Biochemist: The target is a THUMP domain-containing protein from a Thermoproteota archaeon: MKTEKGILITTFRGREDDCAEEAWYIFSEIGYTDFWPEKIGMPGIVILKVSFDPIKAVEDLIKYAKDKVWGIRYILKAIPLEIITETDYEKISNAVEVLANKIEENKTYRISVTNRGSSLSSRTIIEKSAEKINRKVDLKNFDYEVIIEILGNISGISILKREQVFSLHKIREQAIKEISGQE

The starting binder is a nanobody: QVKLEESGGGSVQAGGSLRLSCAASGHIPSNYVIGWFRQVPGKEREGVARILWSVGNAWYADSVRDRFTISQDNAKNTVYLQMNSLKLEDTAIYYCTLAEGLVSLRPSPDNVWGQGTQVTVSS

The predicted pose of the binder on its target:
């Protein structure tokens, strides 16, 4: 199996170039090297190909943003992709199988599929992926989310905790809440 | 106020190499971005390569990534653009630019700009 890694970054339609350059600047300022933004021809989508741990990088981005949230203009959401593979039922389920042992025996999960530009059935992907995970499902109070992002002919797969996804909106909400509640 | 002076342009046959220089007249603060745009007459300026000053991380446009190398000499307040395997489509006026911490692929009047240096690639 080919084990490419990356970060899925969302932005405004038509601002993909600005987003890619913003991502380059921010991750460089944090101290990361050896990464490359790619535009994949989908409005509002940039993929950052990386050689380092994408989960750690997104956690560092979250820390960075807490100090500088109002300076970030184009990166709206950033989702670690632990495995990038071809869009194919078998390759996607194999990637899920590789990652499944991250979920401790007593922990729960749910599966989230976002299908952009493929004819694959999201239901079939969920069913095949669940066959690979010998853990309990909890749709509401899950410990882990199995994230499957289908992006035309490539797909990204991760198994994440809630705090391992960057959301500019959520960080801005928290910043506003802390100002209004500081006394 | 920082001024930028470019040099190193000229004419070369396709497949050849050139090295551009951009010298800053004053101190460049850390976390400033310095680099190159280019412009073909009748078209908008396009980003070529950038470097985060002092840190040294570089960014390249897709069209030049494997052929061009940007580098810095901090002691001389100078950046260099080594252009290898030059193609006809690399013919343009190359502008050095400096901007504070903001990264944009589109030109901005808020940037510091050099005077431009002509690069001409012939067959």
């Amino acid at each position: 199996m080919k084990t490419e890694k990356g970060i899925l970054i969302t932005t405004f339609r038509g601002r993909e170039d600005d987003c890619a350059e913003e991502a380059w600047y921010i991750f460089s300022e944090i101290g990361y090297t050896d990464f490359w933004p790619e535009k994949i021809g989908m409005p509002g989508i940039v993929i950052l190909k990386v050689s380092f741990d994408p989960i750690k990088a997104v956690e560092d981005l979250i820390k960075y943003a807490k100090d500088k949230v109002w300076g970030i203009r184009y990166i709206l959401k950033a989702i670690p992709l632990e495995i990038i593979t071809e869009t194919d039922y078998e390759k996607i389920s194999n990637a899920v199988e590789v990652l499944a042992n991250k979920i401790e025996e007593n922990k729960t999960y749910r599966i989230s599929v976002t299908n952009r530009g493929s004819s694959l059935s999201s239901r079939t992907i969920i069913e095949k992926s669940a066959e690979k995970i010998n853990r309990k499902v909890d749709l509401k109070n899950f410990d882990y989310e199995v994230i499957i992002e289908i992006l035309g002919n490539i797909s990204g797969i991760s198994i994440l905790k809630r705090e391992q996804v960057f959301s500019l909106h959520k960080i801005r909400e928290q910043a506003i809440k802390e100002i209004s509640g500081q006394e | 106020q920082v001024k930028l002076e470019e040099s190193g342009g000229g004419s070369v046959q396709a497949g050849g190499s050139l090295r551009l220089s951009c010298a800053a007249s004053g101190h460049i603060p850390s976390n400033y971005v310095i680099g190159w745009f280019r412009q073909v007459p009748g078209k908008e300026r396009e980003g070529v390569a950038r470097i985060l000053w002092s840190v040294g991380n570089a960014w390249y446009a897709d069209s030049v990534r494997d052929r061009f190398t940007i580098s810095q000499d901090n002691a001389k307040n100078t950046v260099y653009l080594q252009m290898n395997s030059l193609k006809l489509e690399d013919t343009a006026i190359y502008y050095c630019t400096l901007a504070e911490g903001l990264v944009s692929l589109r030109p901005s009047p808020d940037n510091v700009w050099g005077q431009g240096t002509q690069v001409t690639v012939s067959s």

Structural biologist: All the structures and binding changes we discuss are computed predictions, not experimental observations.

Biochemist: Numbering each chain sequentially, would the binder substitution Asn31Met hypothetically make binding worse or better?

Structural biologist: Worse, by prediction. Asn31, in CDR1, only grazes the target's Tyr25 and Glu29. With methionine there, the binder cannot be placed reliably, and those faint contacts don't explain why. The starting design remains the current lead.

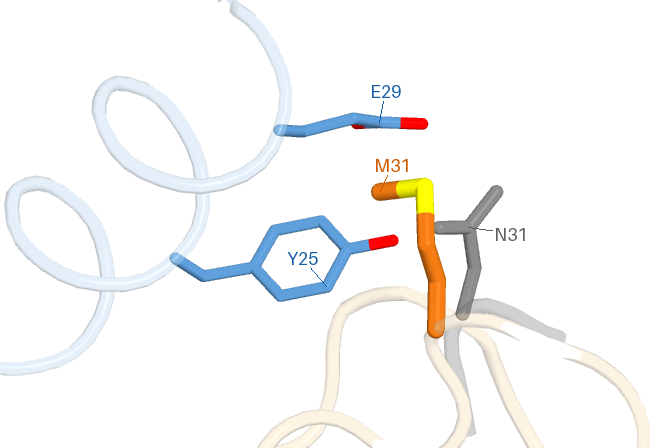
Asn31Met overlaid on the earlier pose, with the old side chain gray, the new one orange and target Tyr25 and Glu29 blue. In every panel, a dashed line is a polar contact in that particular model; the description keeps to bonds found in a majority of the models.

Biochemist: Say what Arg50Lys does to the interaction with the target.

Structural biologist: It tightens the predicted interaction. Arg50, in CDR2, lies against the target's Glu21 and forms a salt bridge with it. Lysine gives up the packing but keeps the bridge, so a smaller positive group may fit more comfortably here. This variant becomes the current lead.

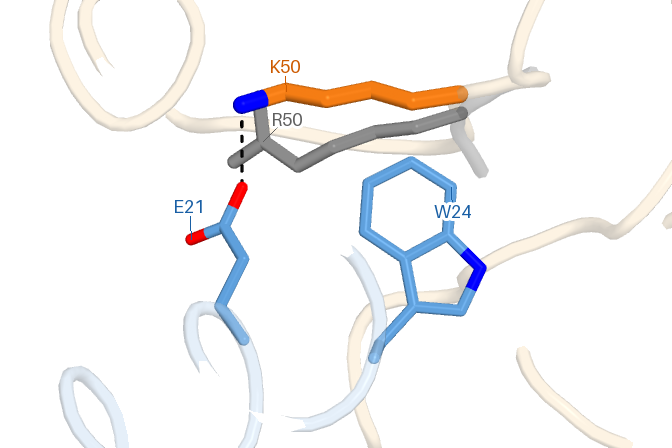
Arg50Lys beside target Glu21 and Trp24.

Biochemist: Classify Lys50Leu/Leu105Tyr as affinity-enhancing, affinity-reducing or neutral.

Structural biologist: Strongly affinity-reducing, as modelled. Leucine cannot replace the salt bridge from Lys50 to target Glu21, and in CDR3 a bulkier tyrosine replaces the Leu105 that rests on target Glu21 and Glu22. No dependable binding arrangement emerges. The lost charge is a plausible cause, but either substitution could be responsible.

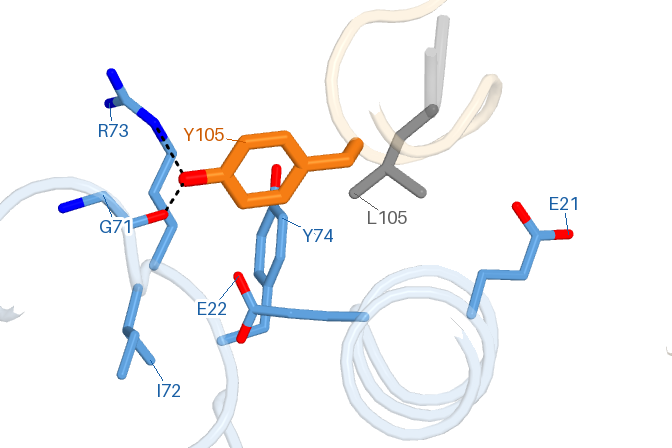
Leu105Tyr with target Glu21, Glu22 and Gly71 through Tyr74.

Biochemist: Is Lys50Arg/Ala58Met expected to enhance or reduce affinity?

Structural biologist: It is expected to reduce it. The restored arginine keeps the bridge to target Glu21 and leans on both that residue and target Trp24, so more contact need not help. In CDR2, residue 58 hydrogen-bonds to Trp24 through its backbone, which methionine does just as alanine does. The result fits the earlier preference for lysine, though Met58 may contribute.

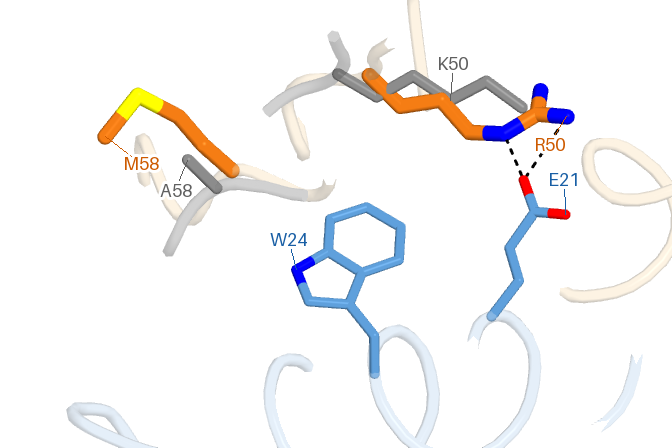
Lys50Arg/Ala58Met beside target Glu21 and Trp24.

Biochemist: I need a binder at least as good as the current lead. Does Leu52Phe clear that bar?

Structural biologist: Yes, it roughly matches it in predicted binding. Leu52, in CDR2, sits against Tyr25, Ser28 and Glu29 on a target helix. Phenylalanine keeps those contacts and also reaches target Trp24. The ring seems to fit without a clear benefit, so the current lead stays.

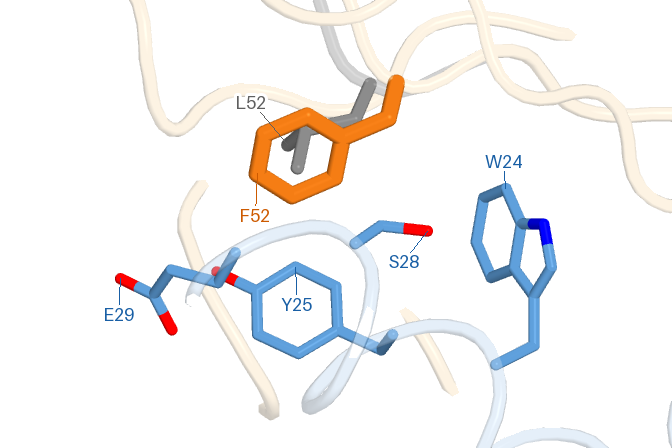
Leu52Phe with target Trp24, Tyr25, Ser28 and Glu29.

Biochemist: Hypothetically, would Leu52Phe/Val55Thr make binding worse or better?

Structural biologist: Better, according to the prediction. Phe52 again adds target Trp24. Nearby in CDR2, Val55 only brushes target Ser28, whereas threonine settles against Thr33 in a target loop. The backbone of Gly101, in CDR3, also gains a hydrogen bond to target Tyr25. Since Phe52 alone is neutral, Thr55 appears to make the difference, at least alongside it, perhaps because a polar side chain suits that loop. Both substitutions enter the current lead.

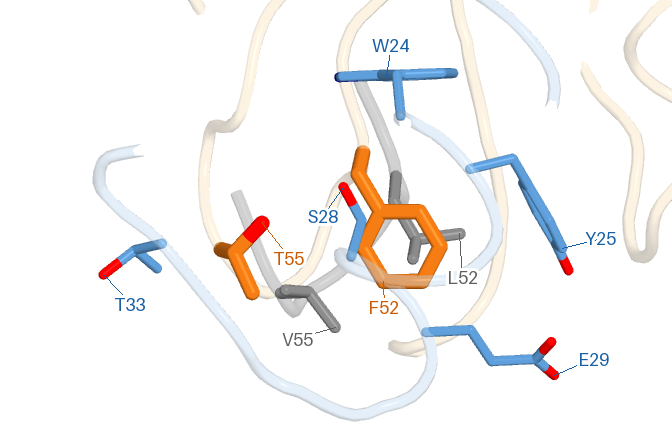
Leu52Phe/Val55Thr with target Trp24, Tyr25, Ser28, Glu29 and Thr33.

Biochemist: What does Val33Thr/Asn57His do to the interaction?

Structural biologist: It is predicted to loosen it greatly. Val33, in CDR1, contacts target Trp24 and Tyr25. Asn57, in CDR2, hydrogen-bonds to the target's Ser28 and Tyr32 backbone while lying against its Thr33 and Phe35. The variant has no trustworthy placement. A hydroxyl may suit the aromatic patch poorly, and histidine may miss the amide's bonding geometry, but this step cannot separate the two.

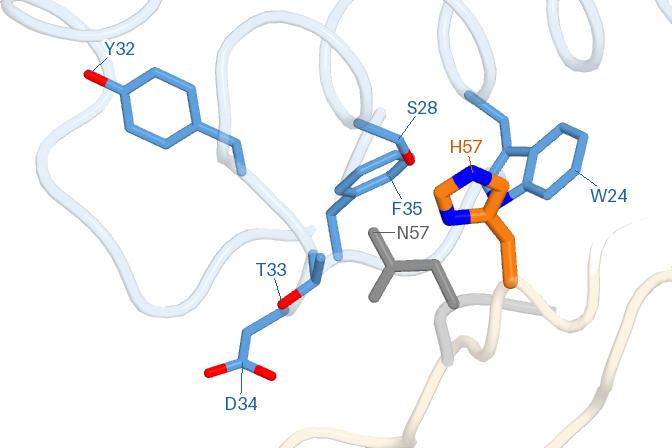
Asn57His with target Trp24, Ser28 and Tyr32 through Phe35.

Biochemist: How would you classify Arg106Tyr: enhancing, reducing or neutral?

Structural biologist: Sharply reducing for computed affinity. Arg106, in CDR3, sits near the target's Arg73, so removing a like charge might look helpful. Yet the tyrosine variant finds no convincing position on the target. The contacts don't account for this, and Arg106 stays.

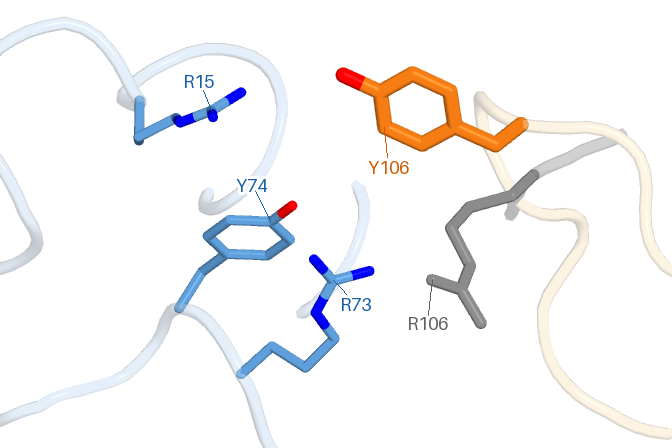
Arg106Tyr overlaid on the earlier pose, near target Arg15, Arg73 and Tyr74.

Biochemist: Should we expect Gly101Arg/Leu105Arg to raise or lower affinity?

Structural biologist: It is expected to do neither. Arg101 lies against target Tyr25 in place of glycine's backbone hydrogen bond, while Arg105 gives up leucine's contacts with target Glu21, Glu22 and Tyr25. The binder's Leu102 also leaves target Tyr25 and Gly71. In return, binder Ser104 hydrogen-bonds to Glu21 through both backbone and side chain, and binder Asn57 reaches target Trp24. Gains seem to offset losses, and the current lead is unchanged.

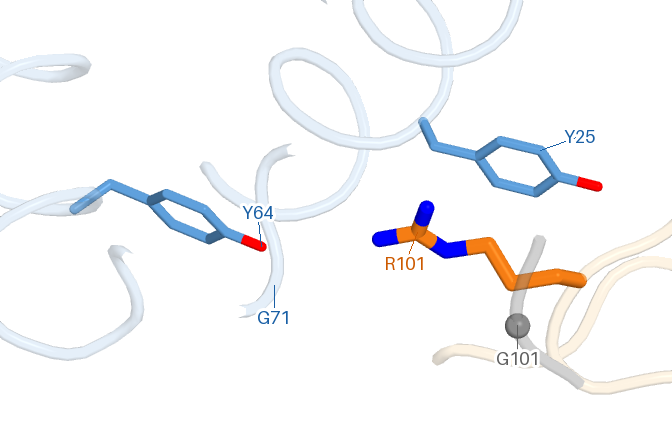
Gly101Arg with target Tyr25, Tyr64 and Gly71, the old binder overlaid on the new pose.

Biochemist: Does Asn57Gly/Glu100Arg at least equal the current lead?

Structural biologist: No, its predicted binding falls far short. Glycine removes the Asn57 side chain, which reaches the target's Ser28 and the loop around its Tyr32. Glu100, in CDR3, only skims target Tyr25, but arginine reverses its charge. The complex becomes uncertain. I suspect the missing amide, although neither substitution is tested alone.

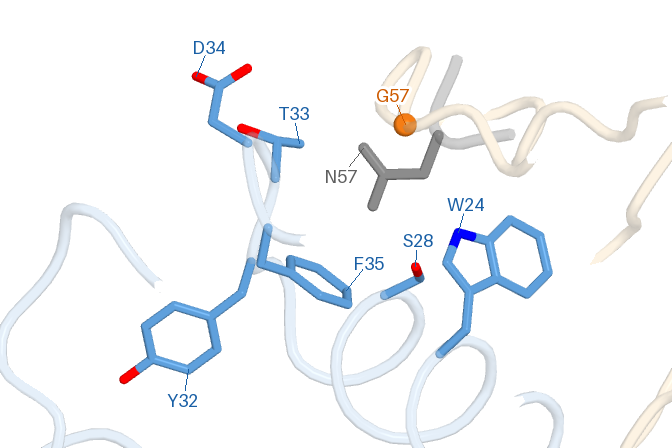
Asn57Gly with target Trp24, Ser28 and Tyr32 through Phe35.

Biochemist: Would Gly101Ala/Leu102Ile, hypothetically, give a worse binder or a better one?

Structural biologist: A far worse one, as modelled. Ala101 touches target Tyr25 but loses the backbone hydrogen bond to it. Leu102, in CDR3, nestles against target Tyr25, Ile26 and Gly71, whereas isoleucine holds no lasting contact. Farther away, binder Asn57 loses its bond to target Tyr32, and binder Trp59 leaves target Glu21. An added methyl and a branch nearer the backbone may together reshape CDR3 enough to shift the binder.

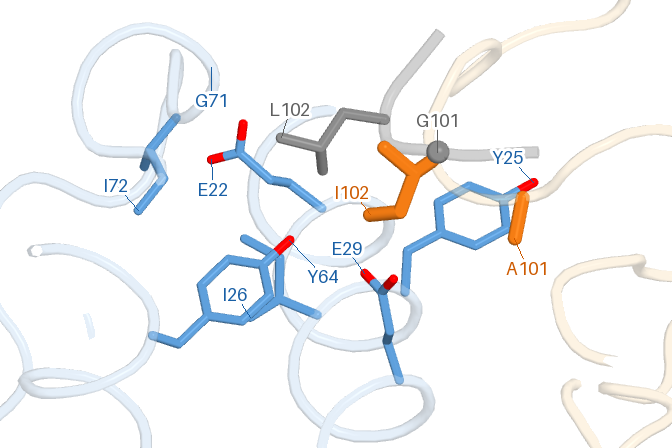
Gly101Ala/Leu102Ile with target residues including Tyr25, Ile26 and Gly71.

Biochemist: Tell me what Phe52Leu/Gly101Leu does to the interaction.

Structural biologist: It loosens the computed interaction severely. The substitutions remove the ring spanning target Trp24, Tyr25, Ser28 and Glu29, and add bulk where the Gly101 backbone bonds to Tyr25. No reliable complex results. Leucine at 52 does about as well as phenylalanine earlier, which points toward Leu101. Still, that comparison lacks Thr55, and bulk alone is no explanation, since Arg101 is tolerated alongside Arg105.

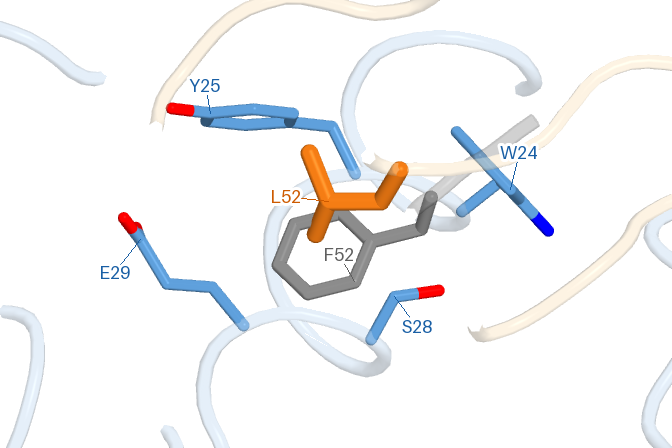
Phe52Leu with target Trp24, Tyr25, Ser28 and Glu29.

Biochemist: Classify Val33Pro/Ser104Asp for its effect on affinity.

Structural biologist: Strongly affinity-reducing in the prediction. Val33 rests on target Trp24 and Tyr25, while Ser104, in CDR3, scarcely meets Tyr25. The variant's position is unresolved. Proline could distort the CDR1 backbone, or aspartate could be repelled by the acidic target helix.

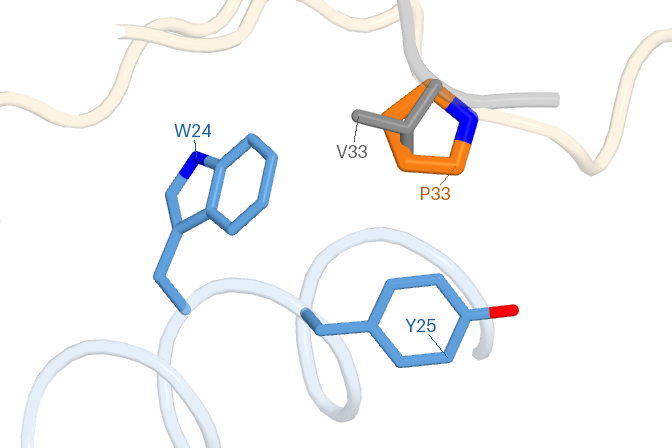
Val33Pro overlaid on the earlier pose, beside target Trp24 and Tyr25.

Biochemist: Is Val33Phe/Ser104Val expected to be enhancing or reducing?

Structural biologist: It is expected to be reducing, by a wide margin. Again the new contacts cannot be trusted. Phenylalanine may be too large for valine's place against target Trp24 and Tyr25, while Val104 adds a branched side chain where serine hardly touches the target. Every replacement of Val33 so far fares badly, though always with a second substitution.

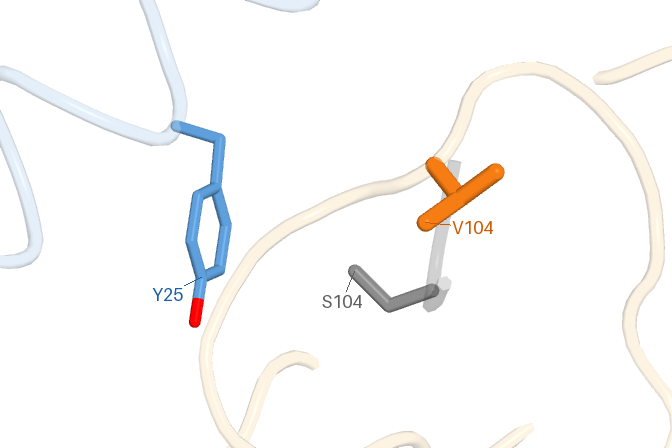
Ser104Val overlaid on the earlier pose, near target Tyr25.

Biochemist: My bar is still the current lead. Does Leu102Ile/Leu105Ile clear it?

Structural biologist: No, it is predicted to fall short. Ile102 keeps target Tyr25 but loses Ile26 and Gly71. Leu105 fits against target Glu21, Glu22 and Tyr25, whereas Ile105 merely brushes target Asp18 and Glu21. Both replacements remain hydrophobic, so leucine's shape seems to matter.

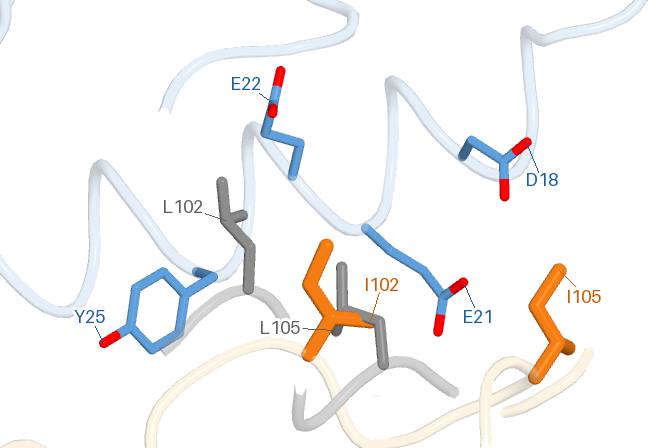
Leu102Ile/Leu105Ile with target Asp18, Glu21, Glu22 and Tyr25, the old binder overlaid on the new pose.

Biochemist: Hypothetically, is binding worse or better with Lys50Leu/Trp59Phe?

Structural biologist: Much worse, by prediction. Leucine removes the charge that pairs with target Glu21, and phenylalanine shrinks the CDR2 ring that covers target Glu21 and Trp24. The binder has no well-defined placement. Both Leu50 variants do poorly, which supports a role for the salt bridge without isolating it.

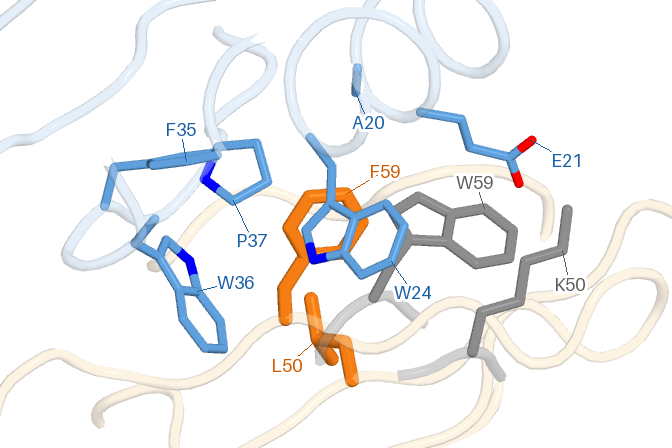
Lys50Leu/Trp59Phe with target residues including Glu21, Trp24 and Trp36.

Biochemist: Say what Ala99Gly/Ser104Ala does to the interaction.

Structural biologist: It tightens the modelled interaction. Residue 99, in CDR3, has no stable target contact before or after, and Ala104 drops serine's light touch on target Tyr25. The gains appear elsewhere: binder Asn57 now meets target Trp24, and binder Arg106 lies against target Arg73. Smaller side chains may let the loop settle more favorably, though neither can take the credit alone. Both are carried into the current lead.

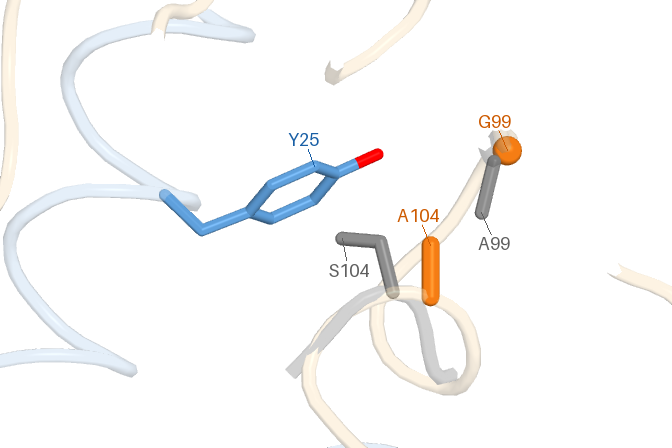
Ala99Gly/Ser104Ala with target Tyr25.

Biochemist: Is Asn31Tyr/Gly101Arg classed as affinity-enhancing, affinity-reducing or neutral?

Structural biologist: Heavily affinity-reducing, as computed. Tyrosine puts a large ring where Asn31 skims target Tyr25 and Glu29, and arginine replaces the glycine whose backbone bonds to Tyr25. No credible arrangement emerges. Arg101 is tolerated in an earlier step, so Tyr31 or the different CDR3 surroundings may be responsible. Neither substitution is kept.

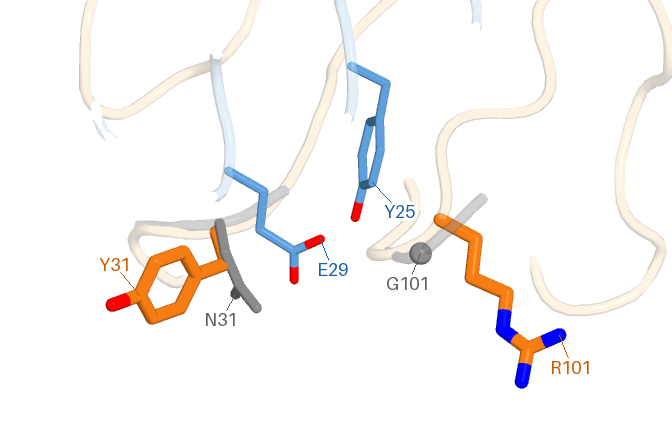
Asn31Tyr/Gly101Arg overlaid on the earlier pose, near target Tyr25 and Glu29.

Biochemist: Which design comes out best overall?

Structural biologist: The one carrying Arg50Lys/Leu52Phe/Val55Thr/Ala99Gly/Ser104Ala. It is predicted to bind far better than the start, with a confidently modelled interface. Its sequence is: QVKLEESGGGSVQAGGSLRLSCAASGHIPSNYVIGWFRQVPGKEREGVAKIFWSTGNAWYADSVRDRFTISQDNAKNTVYLQMNSLKLEDTAIYYCTLGEGLVALRPSPDNVWGQGTQVTVSS

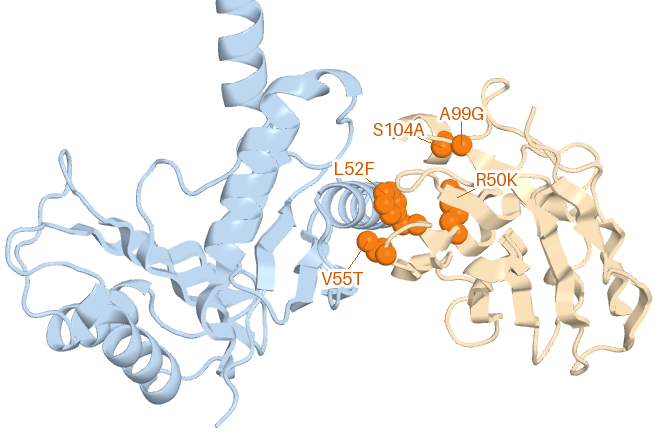
The whole final complex, with the target pale blue, the binder pale orange and side chains that differ from the start as orange spheres.

Biochemist: What does this target want from a binder?

Structural biologist: The predictions favor covering Trp24 and Tyr25 on the target helix with hydrophobic side chains: a compact Val33, aromatic Phe52 and Trp59, and leucines at 102 and 105. Around that patch they favor specific polar partners. Binder Lys50 pairs with target Glu21, binder Asn57 bonds to the target's Ser28 and Tyr32 backbone, and binder Thr55 meets target Thr33. The backbones of binder Ala58 and Gly101 bond to Trp24 and Tyr25, respectively. In CDR3, small residues at 99 and 104 are favored together, and Arg106 is worth keeping despite the nearby like charge.

They disfavor Met31 and Tyr106 in the binder, along with variants that remove the charge at 50, replace Val33 or Asn57, or swap the CDR3 leucines for isoleucine. Replacing Gly101 is risky, with only one combination breaking even. Apart from Met31 and Tyr106, these warnings rest on paired substitutions, so they apply most firmly to the combinations tried.